The target was a DNA methyltransferase from Pseudomonadota, possibly a single domain of it.

Target sequence: MRDHAKTTFARQLRRAMTPAEHHLWARLRQRQLGGCRFRRQHPLGPYIVDFACLEKHLVVEVDGSGHLDSVADVGRDDWLRQHGFTVVRCWNHDVLDRTELVLEVILGALG

Starting nanobody: QVQLQESGGGLVQPGGSLRLSCAASGRLSGFKSVSWFRQAPGKEREFVAVAFLKNGRVFYADSVQGRFTVSRDDAKNTVYLQMNSLKPEDTAVYYCAISRDIPISGSADYWGQGTQVTVSA

Structure prediction before any mutation:
């Protein structure tokens, strides 16, 4: 039996969300967007992603301004893509100030 | 490897129009989005539009909604940004970008060199 993922990742603990993540979660939770179940602070491989819709292989990442080009972020994104995930990336201020655009893009990526 | 080349920028009066082109060398397989961003002097690079390569849907920043239109010519590997009803605040260097992701935040895999658009009376 080689299914280590279901025992290792089933107990990942949630972390405190930023205000932007809290704002976005209020719109994603309870299948509000496209009928998709989003999970927050969800473990995927060696990483914990901000939001994931596993059935559509979509990850949404909410980032602070000016911090997207680190080597660690590149490796994380490569891993996610190699495992079939599409990543939508947005800034904290985009989530807060342009919420409907962010949701429309996420909904487009679900379809 | 993909290389992107923008063209079509220039000087235009308020209310005018321009069409920008983004020609890609190489195939677009494996990429999920083509985007337009812009950067005015002293400001961060700003999202303008993103086109999903798989289904052709396009999403726009509120500031350009209804005035700008993205279209594609797949035979020429070219994406266009038709800019109508231009305003002085549209003045910027415009960049096209291609990504394996959907970047509203301006983190894309490949970028063009940019083309200047100046809207002034």
């Amino acid at each position: 039996m080689r299914d280590h993922a279901k025992t290792t990742f089933a107990r990942q603990l949630r972390r405190a969300m930023t205000p932007a993540e809290h704002h976005l979660w209020a719109r994603l939770r309870q299948r509000q967007l496209g009928g998709c179940r989003f999970r927050r602070q969800h473990p995927l491989g060696p990483y914990i992603v901000d939001f994931a819709c596993l059935e559509k292989h979509l990850v949404v990442e909410v980032d602070g301004s000016g911090h997207l080009d680190s080597v660690a972020d590149v490796g994380r994104d490569d891993w996610l893509r190699q495992h079939g995930f599409t990543v939508v990336r947005c800034w904290n201020h985009d989530v807060l100030d342009r919420t409907e655009l962010v949701l429309e893009v996420i909904l487009g990526a679900l379809g | 490897q993909v290389q992107l080349q923008e063209s079509g920028g220039g000087l235009v009066q308020p209310g005018g129009s321009l069409r920008l082109s983004c020609a890609a060398s190489g195939r677009l397989s494996g990429f999920k989005s083509v985007s337009w961003f812009r950067q005015a002097p002293g400001k961060e690079r700003e999202f303008v539009a993103v086109a999903f390569l798989k289904n052709g849907r396009v999403f726009y920043a509120d500031s350009v909604q209804g005035r700008f239109t993205v279209s594609r010519d797949d035979a020429k590997n070219t994406v266009y940004l038709q800019m109508n009803s231009l305003k002085p605040e549209d003045t910027a260097v415009y960049y096209c970008a291609i990504s394996r992701d959907i970047p509203i935040s301006g983190s894309a895999d490949y970028w063009g060199q940019g083309t200047q658009v100046t809207v002034s009376a």

Every structure and binding outcome described here was computed rather than measured.

## Round 1: positions 52 and 104

The binder, numbered sequentially along its chain, received F to T at position 52 in CDR2 and I to L at position 104 in CDR3. F52 had rested against target helix residues V105, G108 and A109. I104 had contacted target C90, V102 and V105, with a backbone hydrogen bond to R89.

This variant was predicted to bind far worse than its parent, the starting design, and no reliable complex emerged. Losing the aromatic ring or reshaping the aliphatic side chain may have spoiled the hydrophobic fit.

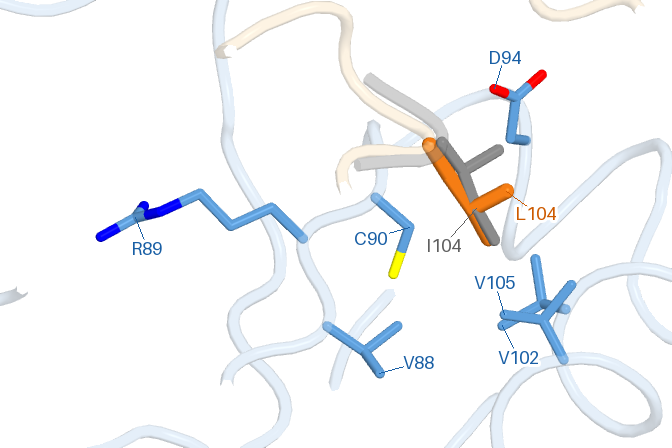
I to L at position 104 near target C90, V102 and V105, with the old side chain gray, the new one orange and target residues blue. Dashes in these pictures mark polar contacts in a single prediction; the text follows the consensus of the predictions, so the two can differ.

## Round 2: positions 52 and 105

F to Q at position 52 replaced the same helix-facing ring, alongside S to Y at position 105. Binder S105 had lain along target R89, C90 and W91, hydrogen bonding through its backbone.

With both substitutions, predicted binding weakened sharply, and the binder could not be placed with confidence. Glutamine may have been too polar for the helix, or tyrosine too bulky beside the strand.

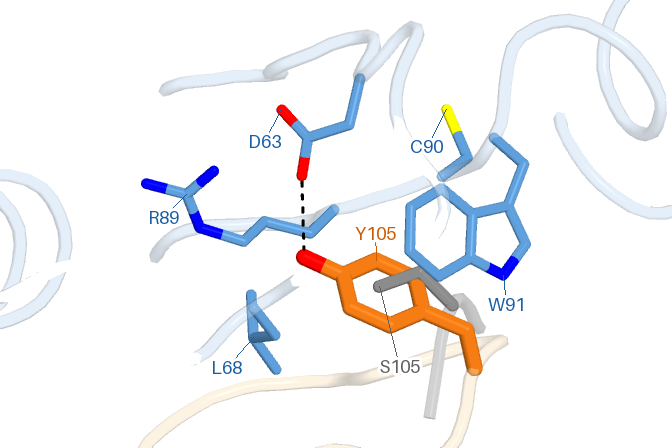
S to Y at position 105, with target R89, C90 and W91.

## Round 3: positions 50 and 102

V to I at position 50 came with I to S at position 102. Binder V50 had grazed target V105, while I102 had paired its backbone with target V87 and R89 and leaned on V88.

Affinity was estimated to be far below the parent's, and the geometry was uncertain. Serine plausibly removed useful nonpolar cover from the target strand, though crowding at position 50 could also have contributed.

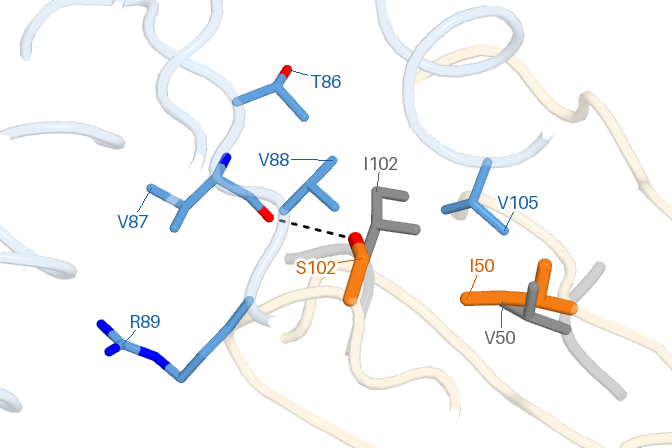
I to S at position 102 and V to I at position 50, with target V87, V88, R89 and V105.

## Round 4: position 54

K to S at position 54 altered a CDR2 residue with no lasting target contact. The substitution was predicted to preserve affinity. Serine found no partner either, which likely explained the indifference, and the parent was retained.

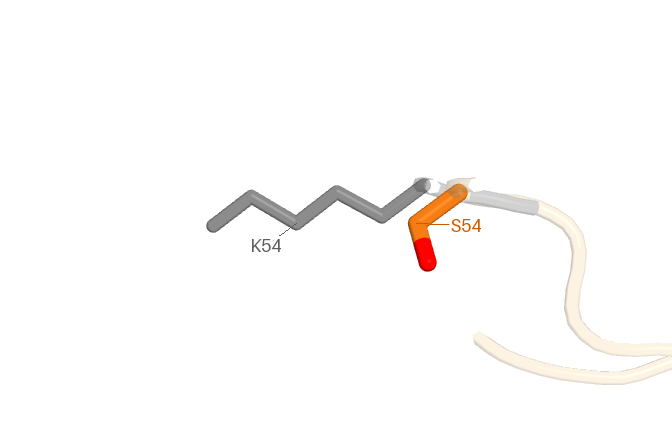
K to S at position 54, with no target residue close enough to draw.

## Round 5: positions 32 and 104

K to H at position 32 in CDR1 was paired with I to Q at position 104. Binder K32 had hydrogen bonded to target T86, and I104 had sat among target C90, V102 and V105.

The pair was modelled as binding far worse, without a dependable arrangement. A polar amide probably suited that hydrophobic patch poorly, but its effect could not be separated from the histidine's.

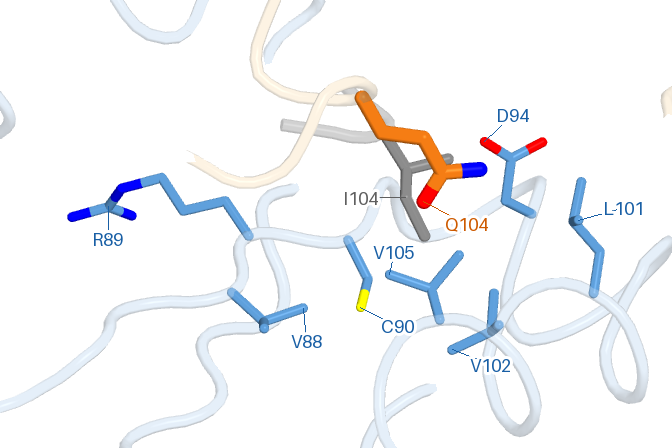
I to Q at position 104, with target C90, V102 and V105.

## Round 6: position 107

S to K at position 107 lengthened a CDR3 side chain that had made no consistent contact. With lysine, predicted binding improved, and this variant became the parent.

K107 formed salt bridges with target D63 and D69 and lay against W91, despite the nearby positive charge of R89. Binder D101 also gained a salt bridge to target R89, and binder I104 reached target D94. Extending a side chain toward this patch probably helped, whether through charge or size.

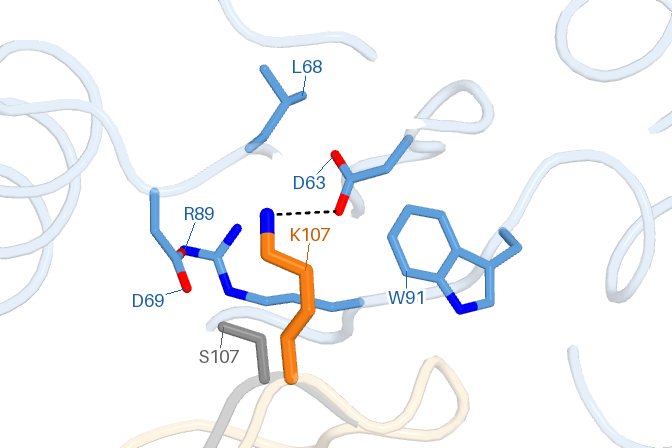
S to K at position 107, with target D63, D69, R89 and W91.

## Round 7: positions 107 and 109

K to G at position 107 was combined with D to E at position 109. The lysine had bridged to target D63 and D69, while the aspartate had only brushed target R81.

Estimated affinity was lower than the parent's. Glycine held no contact, although E109 formed a salt bridge with target R81. Binder S105 traded its backbone pairing with target R89 for hydrogen bonds to W91 and D94, and binder I104 left target D94. The missing side chain or a looser loop may have outweighed the new bonds.

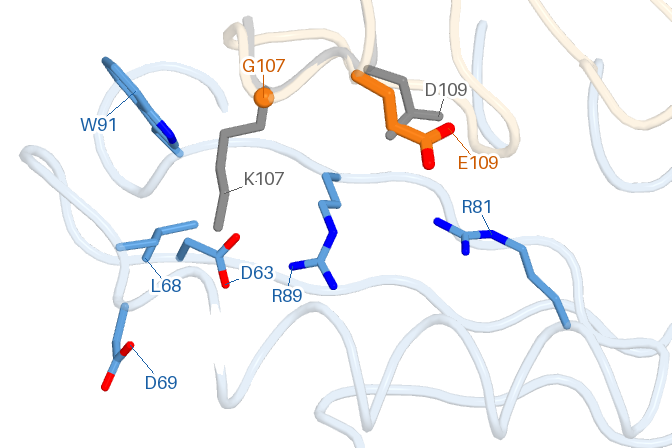
K to G at position 107 and D to E at position 109, with target D63, D69 and R81.

## Round 8: positions 59 and 102

F to L at position 59 in CDR2 accompanied I to W at position 102. F59 had covered target E104, V105 and G108, and I102 had contacted target V88.

Together they were predicted to reduce affinity greatly, leaving no trustworthy complex. Tryptophan may have crowded the strand pairing, while leucine offered the helix less surface.

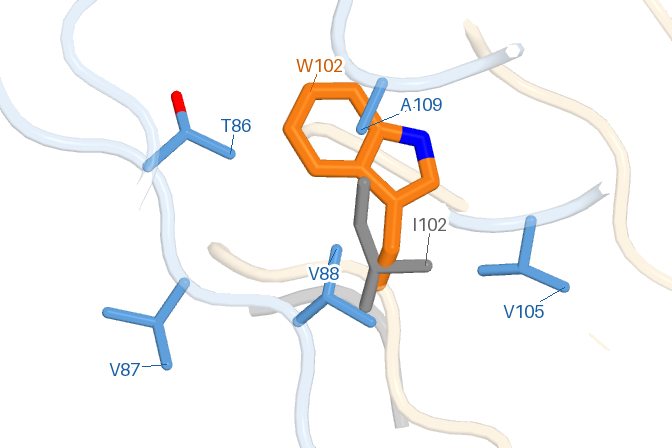
I to W at position 102, with target T86, V87 and V88.

## Round 9: position 59

F to N at position 59 replaced the ring over target E104, V105 and G108, this time alone. The variant was expected to bind worse than the parent.

Asparagine kept target E104 and V105 but lost G108, which binder R57 took up. Binder I104 also lost target D94. A small polar amide likely covered the helix less well than a broad ring.

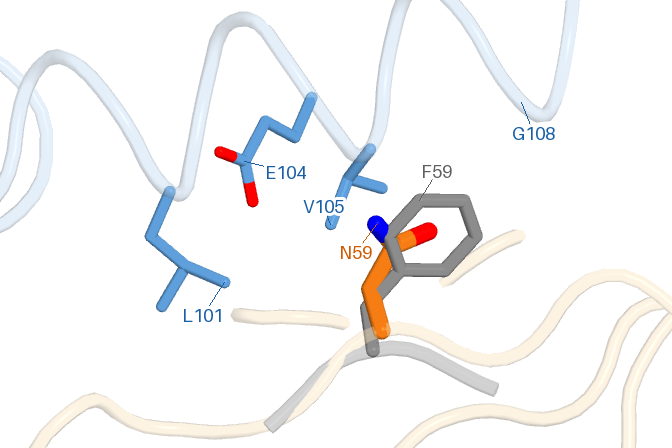
F to N at position 59, with target E104, V105 and G108.

## Round 10: positions 57 and 105

R to K at position 57 in CDR2 came with S to V at position 105. R57 had skimmed target G108, and S105 had rested on target C90 and W91 while pairing with R89.

With these substitutions, computed binding weakened greatly. K57 made no stable contact, and the new valine stayed on the strand. However, binder D101 and K107 lost their respective salt bridges to target R89 and D63, and binder I104 lost target D94. Valine's branching may have displaced the surrounding loop.

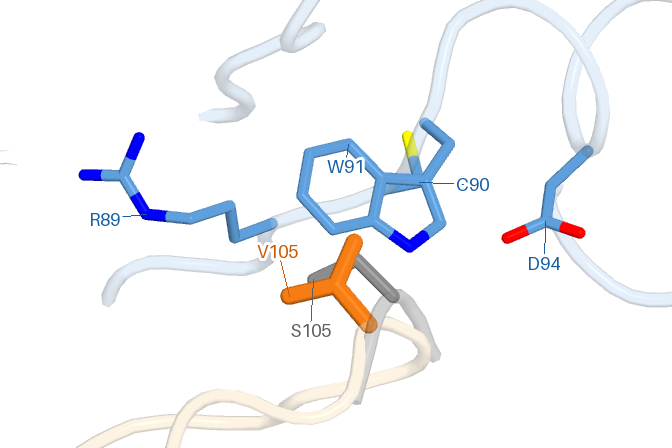
S to V at position 105, with target R89, C90, W91 and D94.

## Round 11: positions 57 and 103

R to K at position 57 returned, now with P to V at position 103 in CDR3. The old residues had lightly touched target G108 and R89, respectively.

Affinity was estimated to be higher than the parent's, and both substitutions were carried forward. K57 grazed target G108 and G111, V103 grazed target R89, and binder I104 lost target D94. These contacts did not explain the gain, though replacing proline may have eased the backbone's fit along the strand.

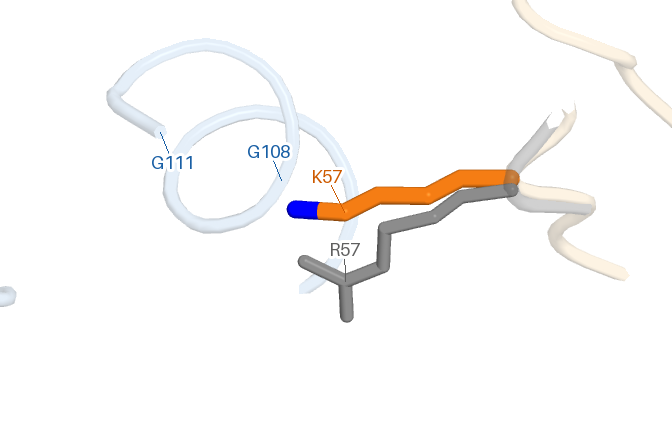
R to K at position 57, with target G108 and G111.

## Round 12: positions 102 and 104

I to E at position 102 and I to V at position 104 changed the isoleucines resting on target V88 and on target C90, V102 and V105, respectively.

Compared with the new parent, the pair was predicted to reduce affinity severely. Backbone pairing survived, but E102 lost target V88, and V104 kept only target V105 from its hydrophobic patch. Backbone hydrogen bonds apparently needed support from side-chain packing.

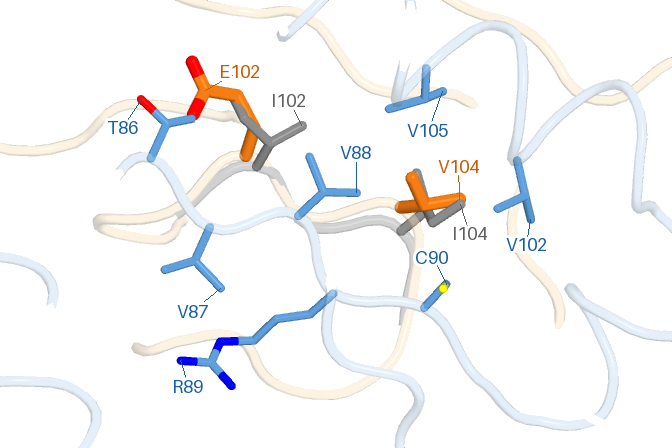
I to E at position 102 and I to V at position 104, with target V88, C90, V102 and V105.

## Round 13: positions 101 and 104

D to G at position 101 joined I to K at position 104. D101 had formed salt bridges with target R81 and R89, and I104 had occupied the hydrophobic patch around target V102.

This variant was predicted to bind far worse and could not be positioned reliably. Removing the acid and placing a charge among valines were both plausible causes.

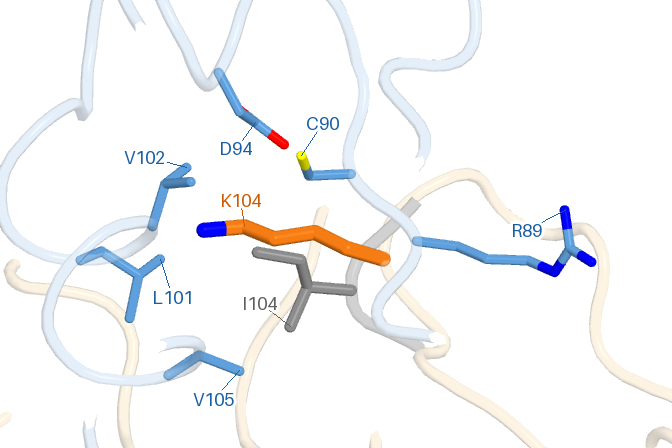
I to K at position 104, laid onto the earlier design's pose, with target C90, V102 and V105.

## Round 14: position 109

D to S at position 109 removed an acid that had only brushed target R81. With serine, predicted binding weakened.

S109 had no regular partner, and binder R100 lost both its salt bridge to target D78 and its proximity to target R81. The aspartate may have acted indirectly by orienting R100.

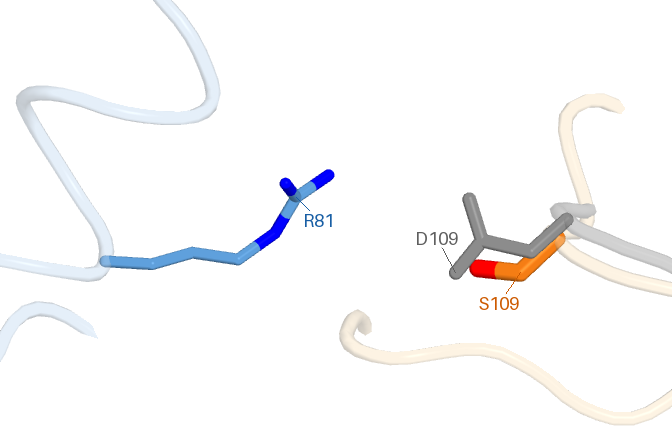
D to S at position 109, with target R81.

## Round 15: position 54

K to S at position 54 was repeated on the current parent, where the lysine still lacked a target partner. Estimated affinity was close to the parent's. Serine likewise made no lasting contact, suggesting a position outside the interface, and it was not adopted.

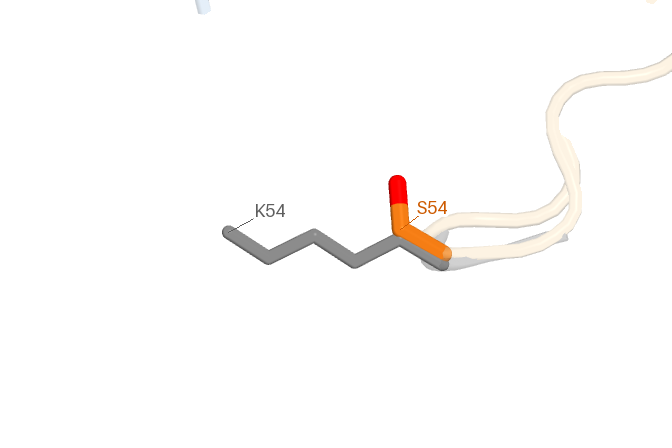
K to S at position 54, with no target residue within drawing range.

## Round 16: position 107

K to Y at position 107 replaced the lysine that had bridged to target D63 and D69 and lain against R89. Tyrosine was predicted to preserve affinity, and the parent kept lysine.

Y107 only skimmed target R89, but binder I102 gained contact with target T86, and binder S105 gained hydrogen bonds to target D94 and the W91 backbone. These may have compensated, so the lysine's salt bridges did not appear essential.

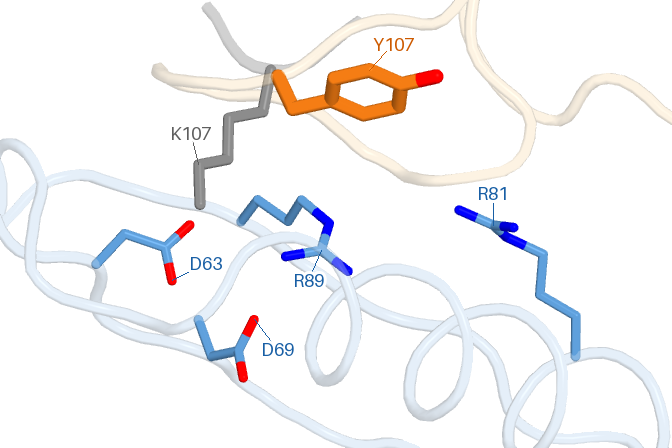
K to Y at position 107, with target D63, D69 and R89.

## Round 17: position 105

S to T at position 105 added a methyl group. Serine had hydrogen bonded to target D63 and, through its backbone, to R89 and W91.

The threonine variant was modelled as binding worse. It still lay against target R89, C90 and W91, but those hydrogen bonds were gone. As with valine, branching probably fitted poorly here.

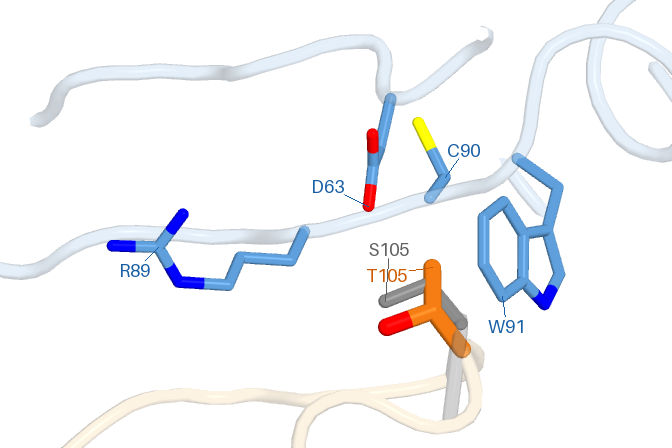
S to T at position 105, with target D63, R89, C90 and W91.

## Round 18: positions 52 and 101

F to V at position 52 came with D to W at position 101. F52 had covered target V105, G108 and A109, and D101 had bridged to target R81 and R89.

With both, predicted binding fell steeply. V52 no longer held the helix. W101 hydrogen bonded to target D77 and contacted L80, V87 and R89, while binder R100 stopped resting on target R81. The new contacts apparently could not replace the ring and salt bridges together.

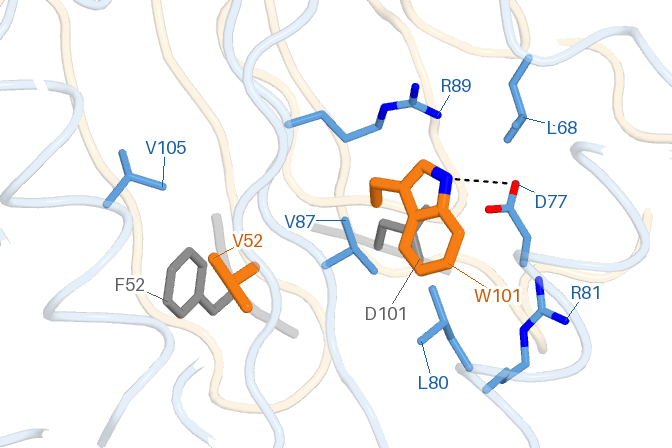
D to W at position 101 and F to V at position 52, with target D77, R81, R89 and V105.

## The resulting design

The best design carried S to K at position 107, R to K at position 57 and P to V at position 103. It was predicted to bind far better than the start, with a confidently modelled interface.

Final sequence: QVQLQESGGGLVQPGGSLRLSCAASGRLSGFKSVSWFRQAPGKEREFVAVAFLKNGKVFYADSVQGRFTVSRDDAKNTVYLQMNSLKPEDTAVYYCAISRDIVISGKADYWGQGTQVTVSA

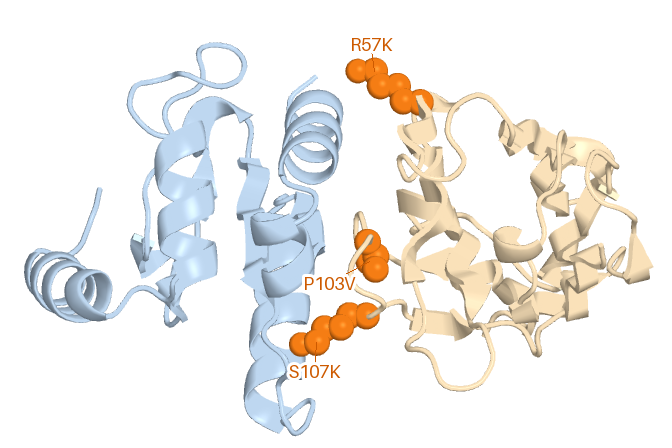
The final complex, with the target pale blue, the binder pale orange and side chains that differ from the start as orange spheres.

The predictions favored a CDR3 whose backbone paired with the target strand at V87 and R89. On the binder, they favored isoleucines at 102 and 104 for hydrophobic packing, a small unbranched serine at 105, and aspartate at 101 facing target R81 and R89. Binder F52 and F59 covered the helix around target V105 and G108, with binder F47 on target L101 and binder K32 bonded to target T86.

They also favored a large side chain at binder position 107, either lysine or tyrosine, aspartate at 109, and K57 with V103 as a pair. Position 54 accepted lysine or serine. The changes to avoid were branching at 105, shrinking the aromatic residues, removing the acids at 101 or 109, and making either isoleucine polar, charged or differently shaped. The evidence for positions 52, 101, 102 and 104 came only from paired substitutions, so their individual weights remained uncertain.